# Designing a minibinder for oligoribonuclease

The binder covers a mixed surface of oligoribonuclease: an acidic cluster, an exposed tryptophan and leucine, and a helix rich in basic side chains. All structures and outcomes here are computed predictions, not laboratory measurements.

Target sequence: MSANENNLIWIDLEMTGLDPERDRIIEIATLVTDANLNILAEGPTIAVHQSDEQLALMDDWNVRTHTASGLVERVKASTMGDREAELATLEFLKQWVPAGKSPICGNSIGQDRRFLFKYMPELEAYFHYRYLDVSTLKELARRWKPEILDGFTKQGTHQAMDDIRESVAELAYYREHFIKL

Starting binder, 67 residues: QDFDEAAIAAEIATMDKYEARMVWLYLKAADNGRSLSEAGLSPSVRRMLRLGRRQGMRADDLFRFTR

Computed backbone of the complex, before any changes:
Amino acid sequence: MSANENNLIWIDLEMTGLDPERDRIIEIATLVTDANLNILAEGPTIAVHQSDEQLALMDDWNVRTHTASGLVERVKASTMGDREAELATLEFLKQWVPAGKSPICGNSIGQDRRFLFKYMPELEAYFHYRYLDVSTLKELARRWKPEILDGFTKQGTHQAMDDIRESVAELAYYREHFIKL
Amino acid sequence: QDFDEAAIAAEIATMDKYEARMVWLYLKAADNGRSLSEAGLSPSVRRMLRLGRRQGMRADDLFRFTR
């Protein structure tokens, strides 16, 4: 099996908050699709260890959300910090996509990229500089064809791999119902 | 107060995690007697806030629907 430059890397992060200068990555997951959105491989889903002091900075929303999903427990138990998680993710991606070829893919993915730029810079550099942000299509559909928006629903679990699968499915939904091929 | 739970759940199901957190922030501000500018909010967030305000929803109530 060989890397294909047309394959797409999908990524989602969970974080302790929204500000890369203060907040930290606590989960990373990736998967690879082909150009037609068939899932080729799911990468490791990694809880990223952060100190109790760092976790204590989360607001009430993040505390309740990440405790309910079980992520806080996984983060505290994890032996993998930012760099270990970055390397494990890169090892997976190199099997499927050559360096620099895939845009970063996901929902509202610019926020994730800000965190990668600060905490996982080698992984950030592995993506092409372009974005495949599914939320762009949601914004267009909301304005141009709002009647299709209720046809796709999300679980809202705040588990990274589930969110990635939903992002791929959401793009496939817009391909079928919004994009004229 | 009894919420229209189906309508709330349906609206939340169209939202991403950033939109849900934004709804929570605005409800939390309202719980504390503060009003925040709604300029720049997505239509989904605005719809959810209108729905919640009509029914007296507080920030903590949102967690009944986001699990």
């Amino acid at each position: 099996m060989s890397a294909n430059e047309n394959n797409l890397i999908w990524i989602d992060l969970e974080m302790t908050g929204l500000d890369p200068e203060r907040d930290r990555i606590i989960e990373i997951a990736t998967l690879v699709t082909d150009a037609n959105l068939n899932i080729l491989a799911e990468g490791p889903t990694i809880a990223v260890h952060q100190s109790d002091e760092q976790l204590a900075l989360m607001d009430d929303w993040n505390v309740r959300t990440h405790t309910a999903s079980g992520l806080v427990e996984r983060v505290k138990a994890s032996t993998m910090g930012d760099r270990e998680a970055e390397l494990a993710t890169l090892e997976f991606l190199k099997q499927w996509v050559p360096a620099g070829k895939s845009p970063i893919c996901g929902n509202s993915i610019g926020q994730d990229r800000r965190f990668l730029f600060k905490y996982m810079p080698e992984l950030e550099a592995y993506f092409h500089y372009r974005y495949l942000d599914v939320s762009t299509l949601k914004e267009l559909a909301r304005r141009w064809k709002p009647e299709i928006l209720d046809g796709f629903t999300k679980q809202g679990t705040h588990q990274a791999m589930d969110d990635i699968r939903e992002s791929v499915a959401e793009l496939a939904y817009y391909r079928e119902h919004f994009i004229k091929l | 107060q009894d919420f229209d739970e189906a309508a709330i759940a349906a609206e939340i199901a169209t939202m991403d995690k950033y939109e849900a957190r934004m709804v929570w922030l605005y409800l939390k501000a309202a719980d504390n007697g503060r009003s925040l500018s709604e300029a720049g909010l997505s239509p989904s967030v605005r719809r959810m806030l209108r729905l919640g305000r009509r029914q007296g929803m507080r920030a903590d109530d949102l967690f009944r629907f986001t699990r």

Each step applies swaps to the working design, the best binder so far, and is compared with it. Swapped residues always belong to the binder.

## Step 1

Problem: Do D16→S, K17→E, E19→D and R67→L improve predicted complementarity with the target?

Solution: No, predicted binding worsens, and the swaps are dropped. In the working design, K17 on helix 2 forms salt bridges with target D12 and E14, and E19 with target K138 and R142. The variant has no reliable pose, though an acid at 17 would plausibly be repelled.

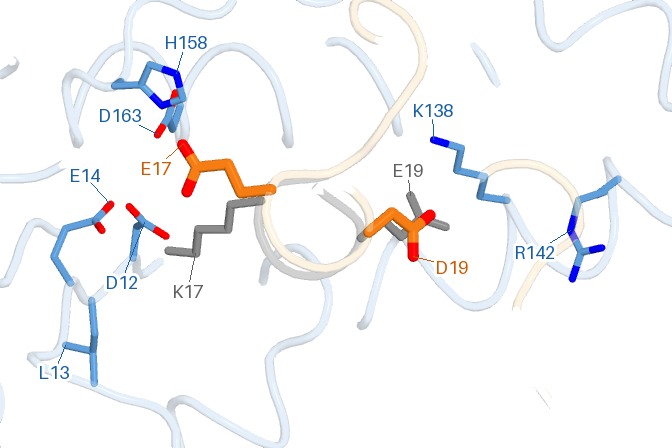
K17→E and E19→D near target D12, E14, K138 and R142, with old side chains gray, new ones orange and target residues blue. Only one of the repeated predictions is pictured each time, with dashes for its possible hydrogen bonds; the discussion ignores those that don't recur across predictions.

## Step 2

Problem: Is binding predicted to get worse or better with A13→L, E19→S, R21→I and L62→D?

Solution: Much worse, most likely, so none stays. The model cannot place this variant confidently. Serine and isoleucine lack the charges that pair E19 with target K138 and R142, and R21 with target D59, which may contribute.

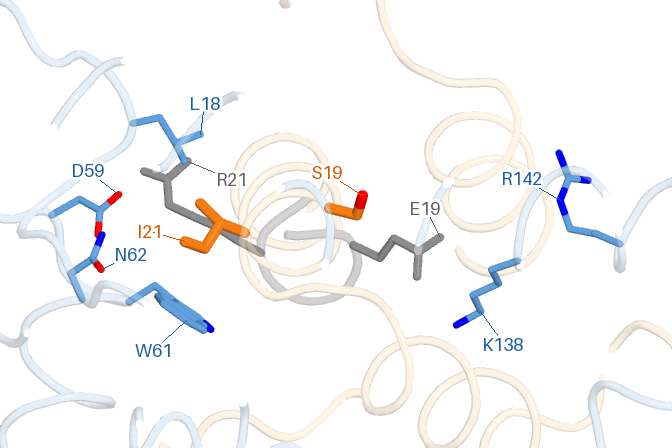
R21→I and E19→S with target L18, D59, W61, K138 and R142.

## Step 3

Problem: How do A13→H, T14→D, M15→E and T66→L change predicted affinity?

Solution: They probably lower it sharply and are discarded. On helix 1, A13 makes a backbone hydrogen bond with target K154, and T14's backbone bonds to target K138. With no dependable pose for the variant, the cause remains unclear.

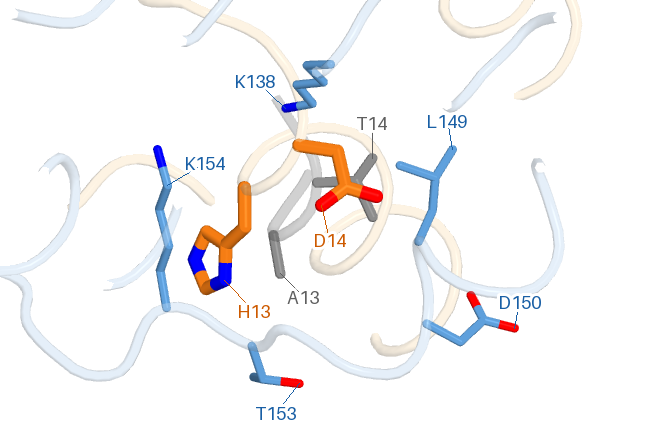
A13→H and T14→D beside target K138, T153 and K154.

## Step 4

Problem: Up, down or flat: where does R21→Y send predicted binding?

Solution: Far up, and Y21 joins the working design. Arginine rests against target L18 and W61 and forms a salt bridge with target D59. Tyrosine contacts all three and hydrogen-bonds to target D59 and N62. A ring with a polar tip seems to suit this partly greasy, partly polar site. Elsewhere, binder D16 gains a hydrogen bond to target S108, while salt bridges to target R142 and R64 disappear.

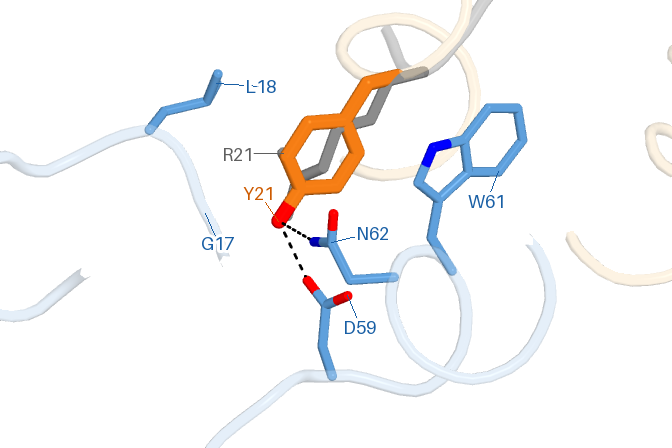
R21→Y among target L18, D59, W61 and N62.

## Step 5

Problem: Do Y21→T, L25→V and K28→R improve the modelled fit?

Solution: No, predicted binding falls steeply, and Y21 stays. Threonine still touches target L18 and W61, and hydrogen-bonds to the latter, but loses target D59 and N62. Positions 25 and 28 make little contact either way, so the shorter side chain at 21 is the likeliest cause.

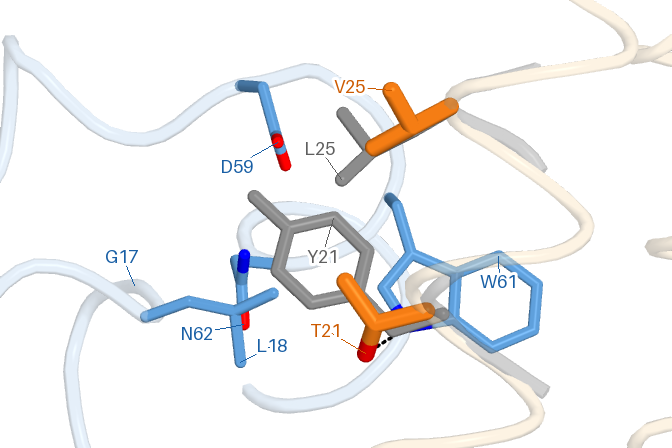
Y21→T and L25→V near target L18, D59, W61 and N62.

## Step 6

Problem: Should we expect worse or better binding with A20→L, V45→T, R47→A and M57→L?

Solution: Most likely neither, so the working design stands. Leucine at 20 lies against target W61, as alanine does, and positions 45 and 57 make no lasting contact. Removing R47's positive charge from beside target R142 brings no net gain in this combination.

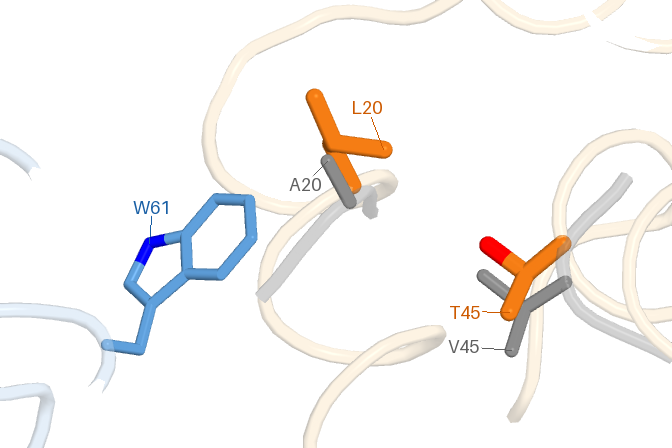
A20→L and V45→T, with target W61.

## Step 7

Problem: How do L62→Y, R64→D and R67→Q change predicted affinity?

Solution: They probably raise it, and all three are kept. On helix 4, Y62 preserves the contact with target W61. Binder D64 forms a new salt bridge with target R64, as does binder D60, while Q67 grazes target A68. Better charge matching may help, but no swap is isolated.

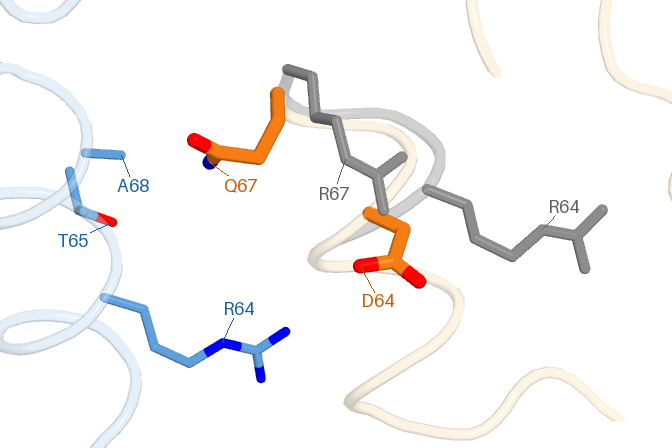
R67→Q and R64→D beside target R64, T65 and A68.

## Step 8

Problem: Does predicted binding go up, down or stay flat with A9→R, A20→R, Y62→L and Q67→R?

Solution: Down, and the set is rejected. R20 stays against target W61 and adds a hydrogen bond to the target's K154 backbone. However, L62 loses target W61, and binder P43 loses target R142. These losses may outweigh the new contacts.

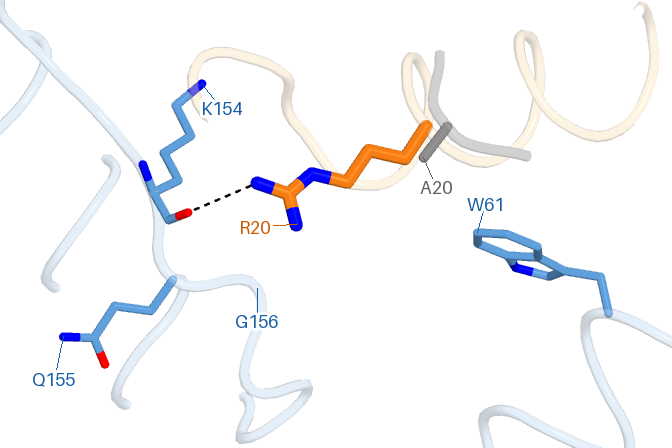
A20→R near target W61 and K154.

## Step 9

Problem: Do A13→L, Y18→W, A20→G and S44→H improve predicted complementarity?

Solution: No, modelled binding is far worse, and nothing carries forward. Tryptophan at 18 retains target M15, L18 and Q111, but loses tyrosine's contact with target S108 and hydrogen bond to target D112. G20 hardly reaches target W61, and glycine may also loosen helix 2. H44 still bonds to target R142.

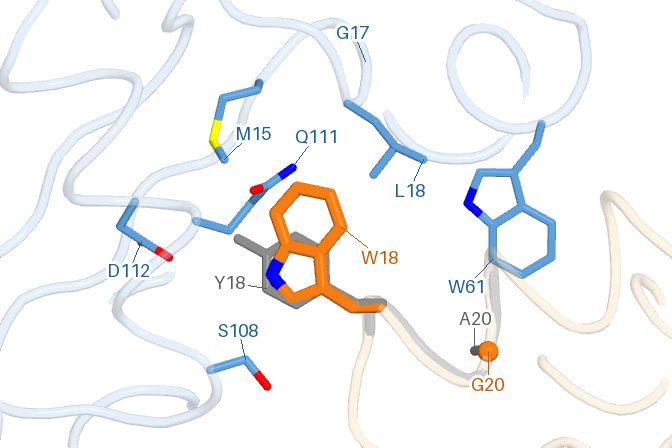
Y18→W and A20→G with target M15, L18, W61, S108, Q111 and D112.

## Step 10

Problem: Is binding predicted to be worse or better with M22→I, P43→Y and S44→I?

Solution: Worse, most likely, so they are set aside. I22 settles against target L18, and Y43 against target R142 as proline does. I44 cannot replace serine's hydrogen bond to that arginine, and binder W24 loses target D59 and D60. Either loss could matter.

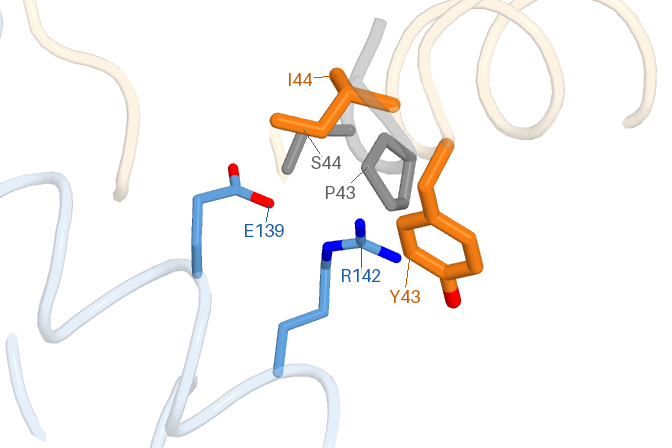
P43→Y and S44→I near target E139 and R142.

## Step 11

Problem: How does A13→S change predicted affinity?

Solution: It probably leaves it unchanged, and A13 stays. Alanine now only brushes target T153 and K154. Serine sits against the first and makes a backbone hydrogen bond with the second, apparently adding little.

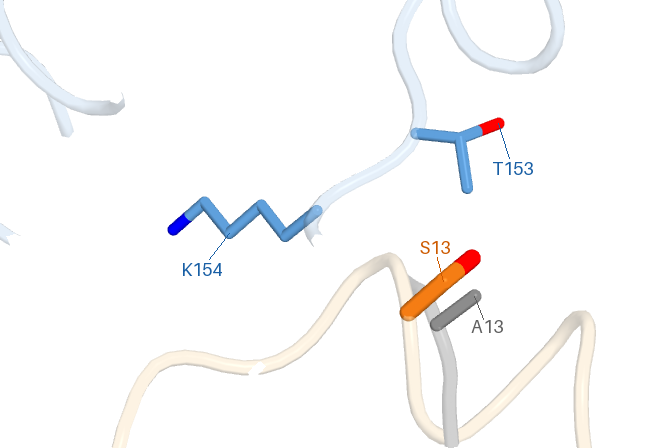
A13→S beside target T153 and K154.

## Step 12

Problem: Up, down or flat: how does A13→G affect predicted binding?

Solution: Flat, so the working design is unchanged. Glycine makes the same backbone bond to target K154 as serine, suggesting that small residues are interchangeable here.

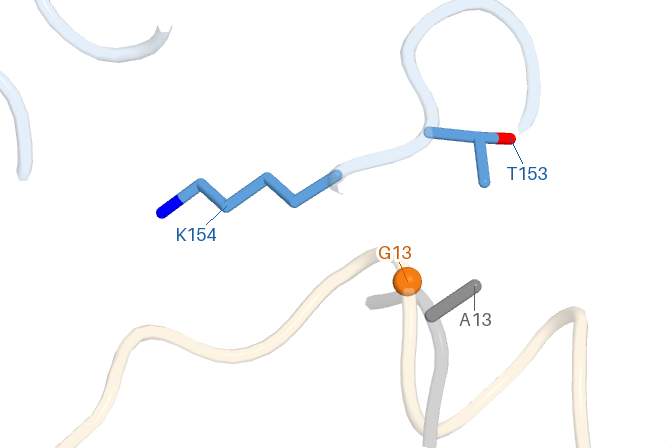
A13→G beside target T153 and K154.

## Step 13

Problem: Do A13→G, A20→K, P43→L and F63→M improve the modelled fit?

Solution: Yes, predicted binding improves, and all four are adopted. On helix 3, L43 reaches target R143 as well as R142, plausibly lying along their hydrocarbon stems. K20 keeps target W61, and M63 keeps target W61 and R64. The backbones of G13 and T14 bond to target K154. G13 alone is neutral, so the gain presumably needs at least one other swap.

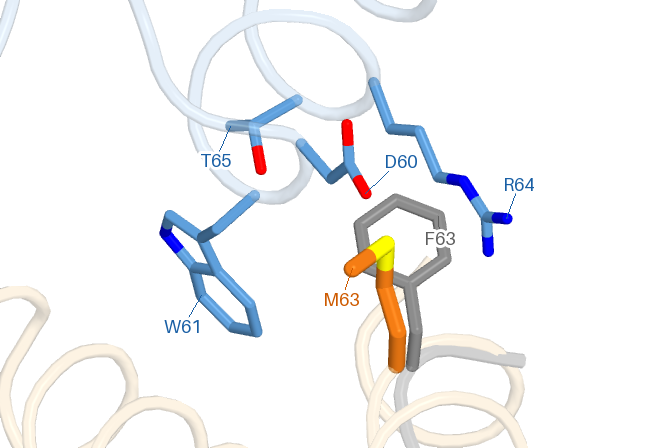
F63→M near target D60, W61, R64 and T65.

## Step 14

Problem: Should we expect worse or better binding with Y18→R, K20→R, L43→Y and M63→E?

Solution: Much worse, most likely, and the swaps are dropped. R18 gains a salt bridge with target D112 but gives up packing against target M15 and L18. Likewise, E63 pairs with target R64 but leaves target W61. R20 and Y43 retain their predecessors' contacts. The new charges seem a poor trade for nonpolar packing.

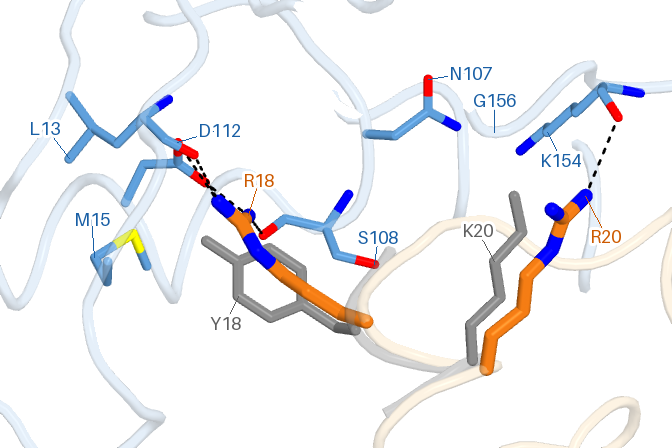
Y18→R and K20→R with target M15, S108, D112 and K154.

## Step 15

Problem: How do K17→L, L25→M, L43→I and S44→E change predicted affinity?

Solution: They probably lower it greatly, and none is kept. L17 forfeits lysine's salt bridges with target D12, E14 and D112, and I43 misses target R143. E44 pairs with target K138 and R142 but sits near target E139. Leaving the acidic cluster without a partner is a likely cost.

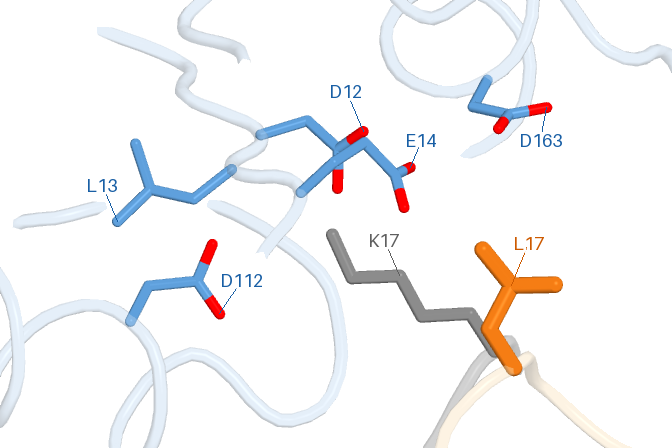
K17→L among target D12, E14, D112 and D163.

## Step 16

Problem: Does predicted binding go up, down or stay flat with Y21→W, Y62→I, D64→Q and T66→E?

Solution: Far down, so the working design stands. W21 still packs widely and bonds to target D59, but loses the hydrogen bond to target N62. I62 scarcely meets target W61, Q64 makes no lasting contact, and E66 gains a bond to target H158. The contacts only partly explain so large a drop.

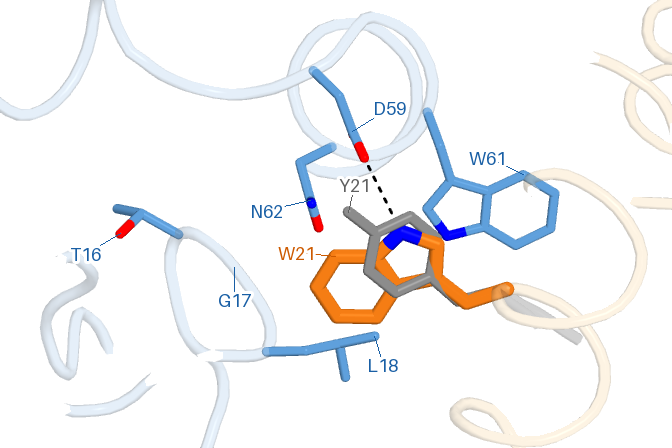
Y21→W among target G17, L18, D59, W61 and N62.

## What this target wants

The best design comes from step 13 and includes the swaps of steps 4 and 7. It has a confidently modelled interface and is predicted to bind far better than the start.

Final binder: QDFDEAAIAAEIGTMDKYEKYMVWLYLKAADNGRSLSEAGLSLSVRRMLRLGRRQGMRADDYMDFTQ

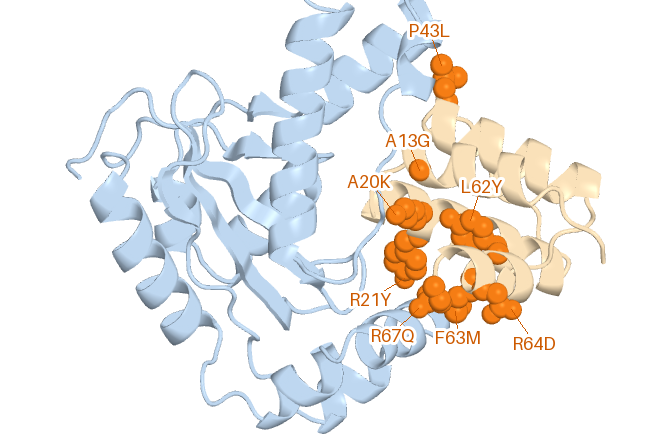
The final complex, with the target pale blue, the binder pale orange and side chains that differ from the start as orange spheres.

The predictions favor an interface carried by helix 2. Tyrosine at 21, the only swap to help on its own, packs against target L18 and W61 and bonds to target D59 and N62. Evidence elsewhere comes mostly from grouped swaps. It favors lysine at 17 for the target's acidic cluster, and tyrosine at 18 for both packing and a hydrogen bond to target D112.

Around target W61, the favored design places the hydrocarbon or aromatic surfaces of K20, W24, Y62, M63 and T66. Its L43 and S44 supply packing and a hydrogen bond at target R142, and E19 pairs with target K138. A small residue suffices at 13.

The predictions argue against removing the positive charge at 17, replacing either helix 2 tyrosine, or trading nonpolar packing for extra salt bridges.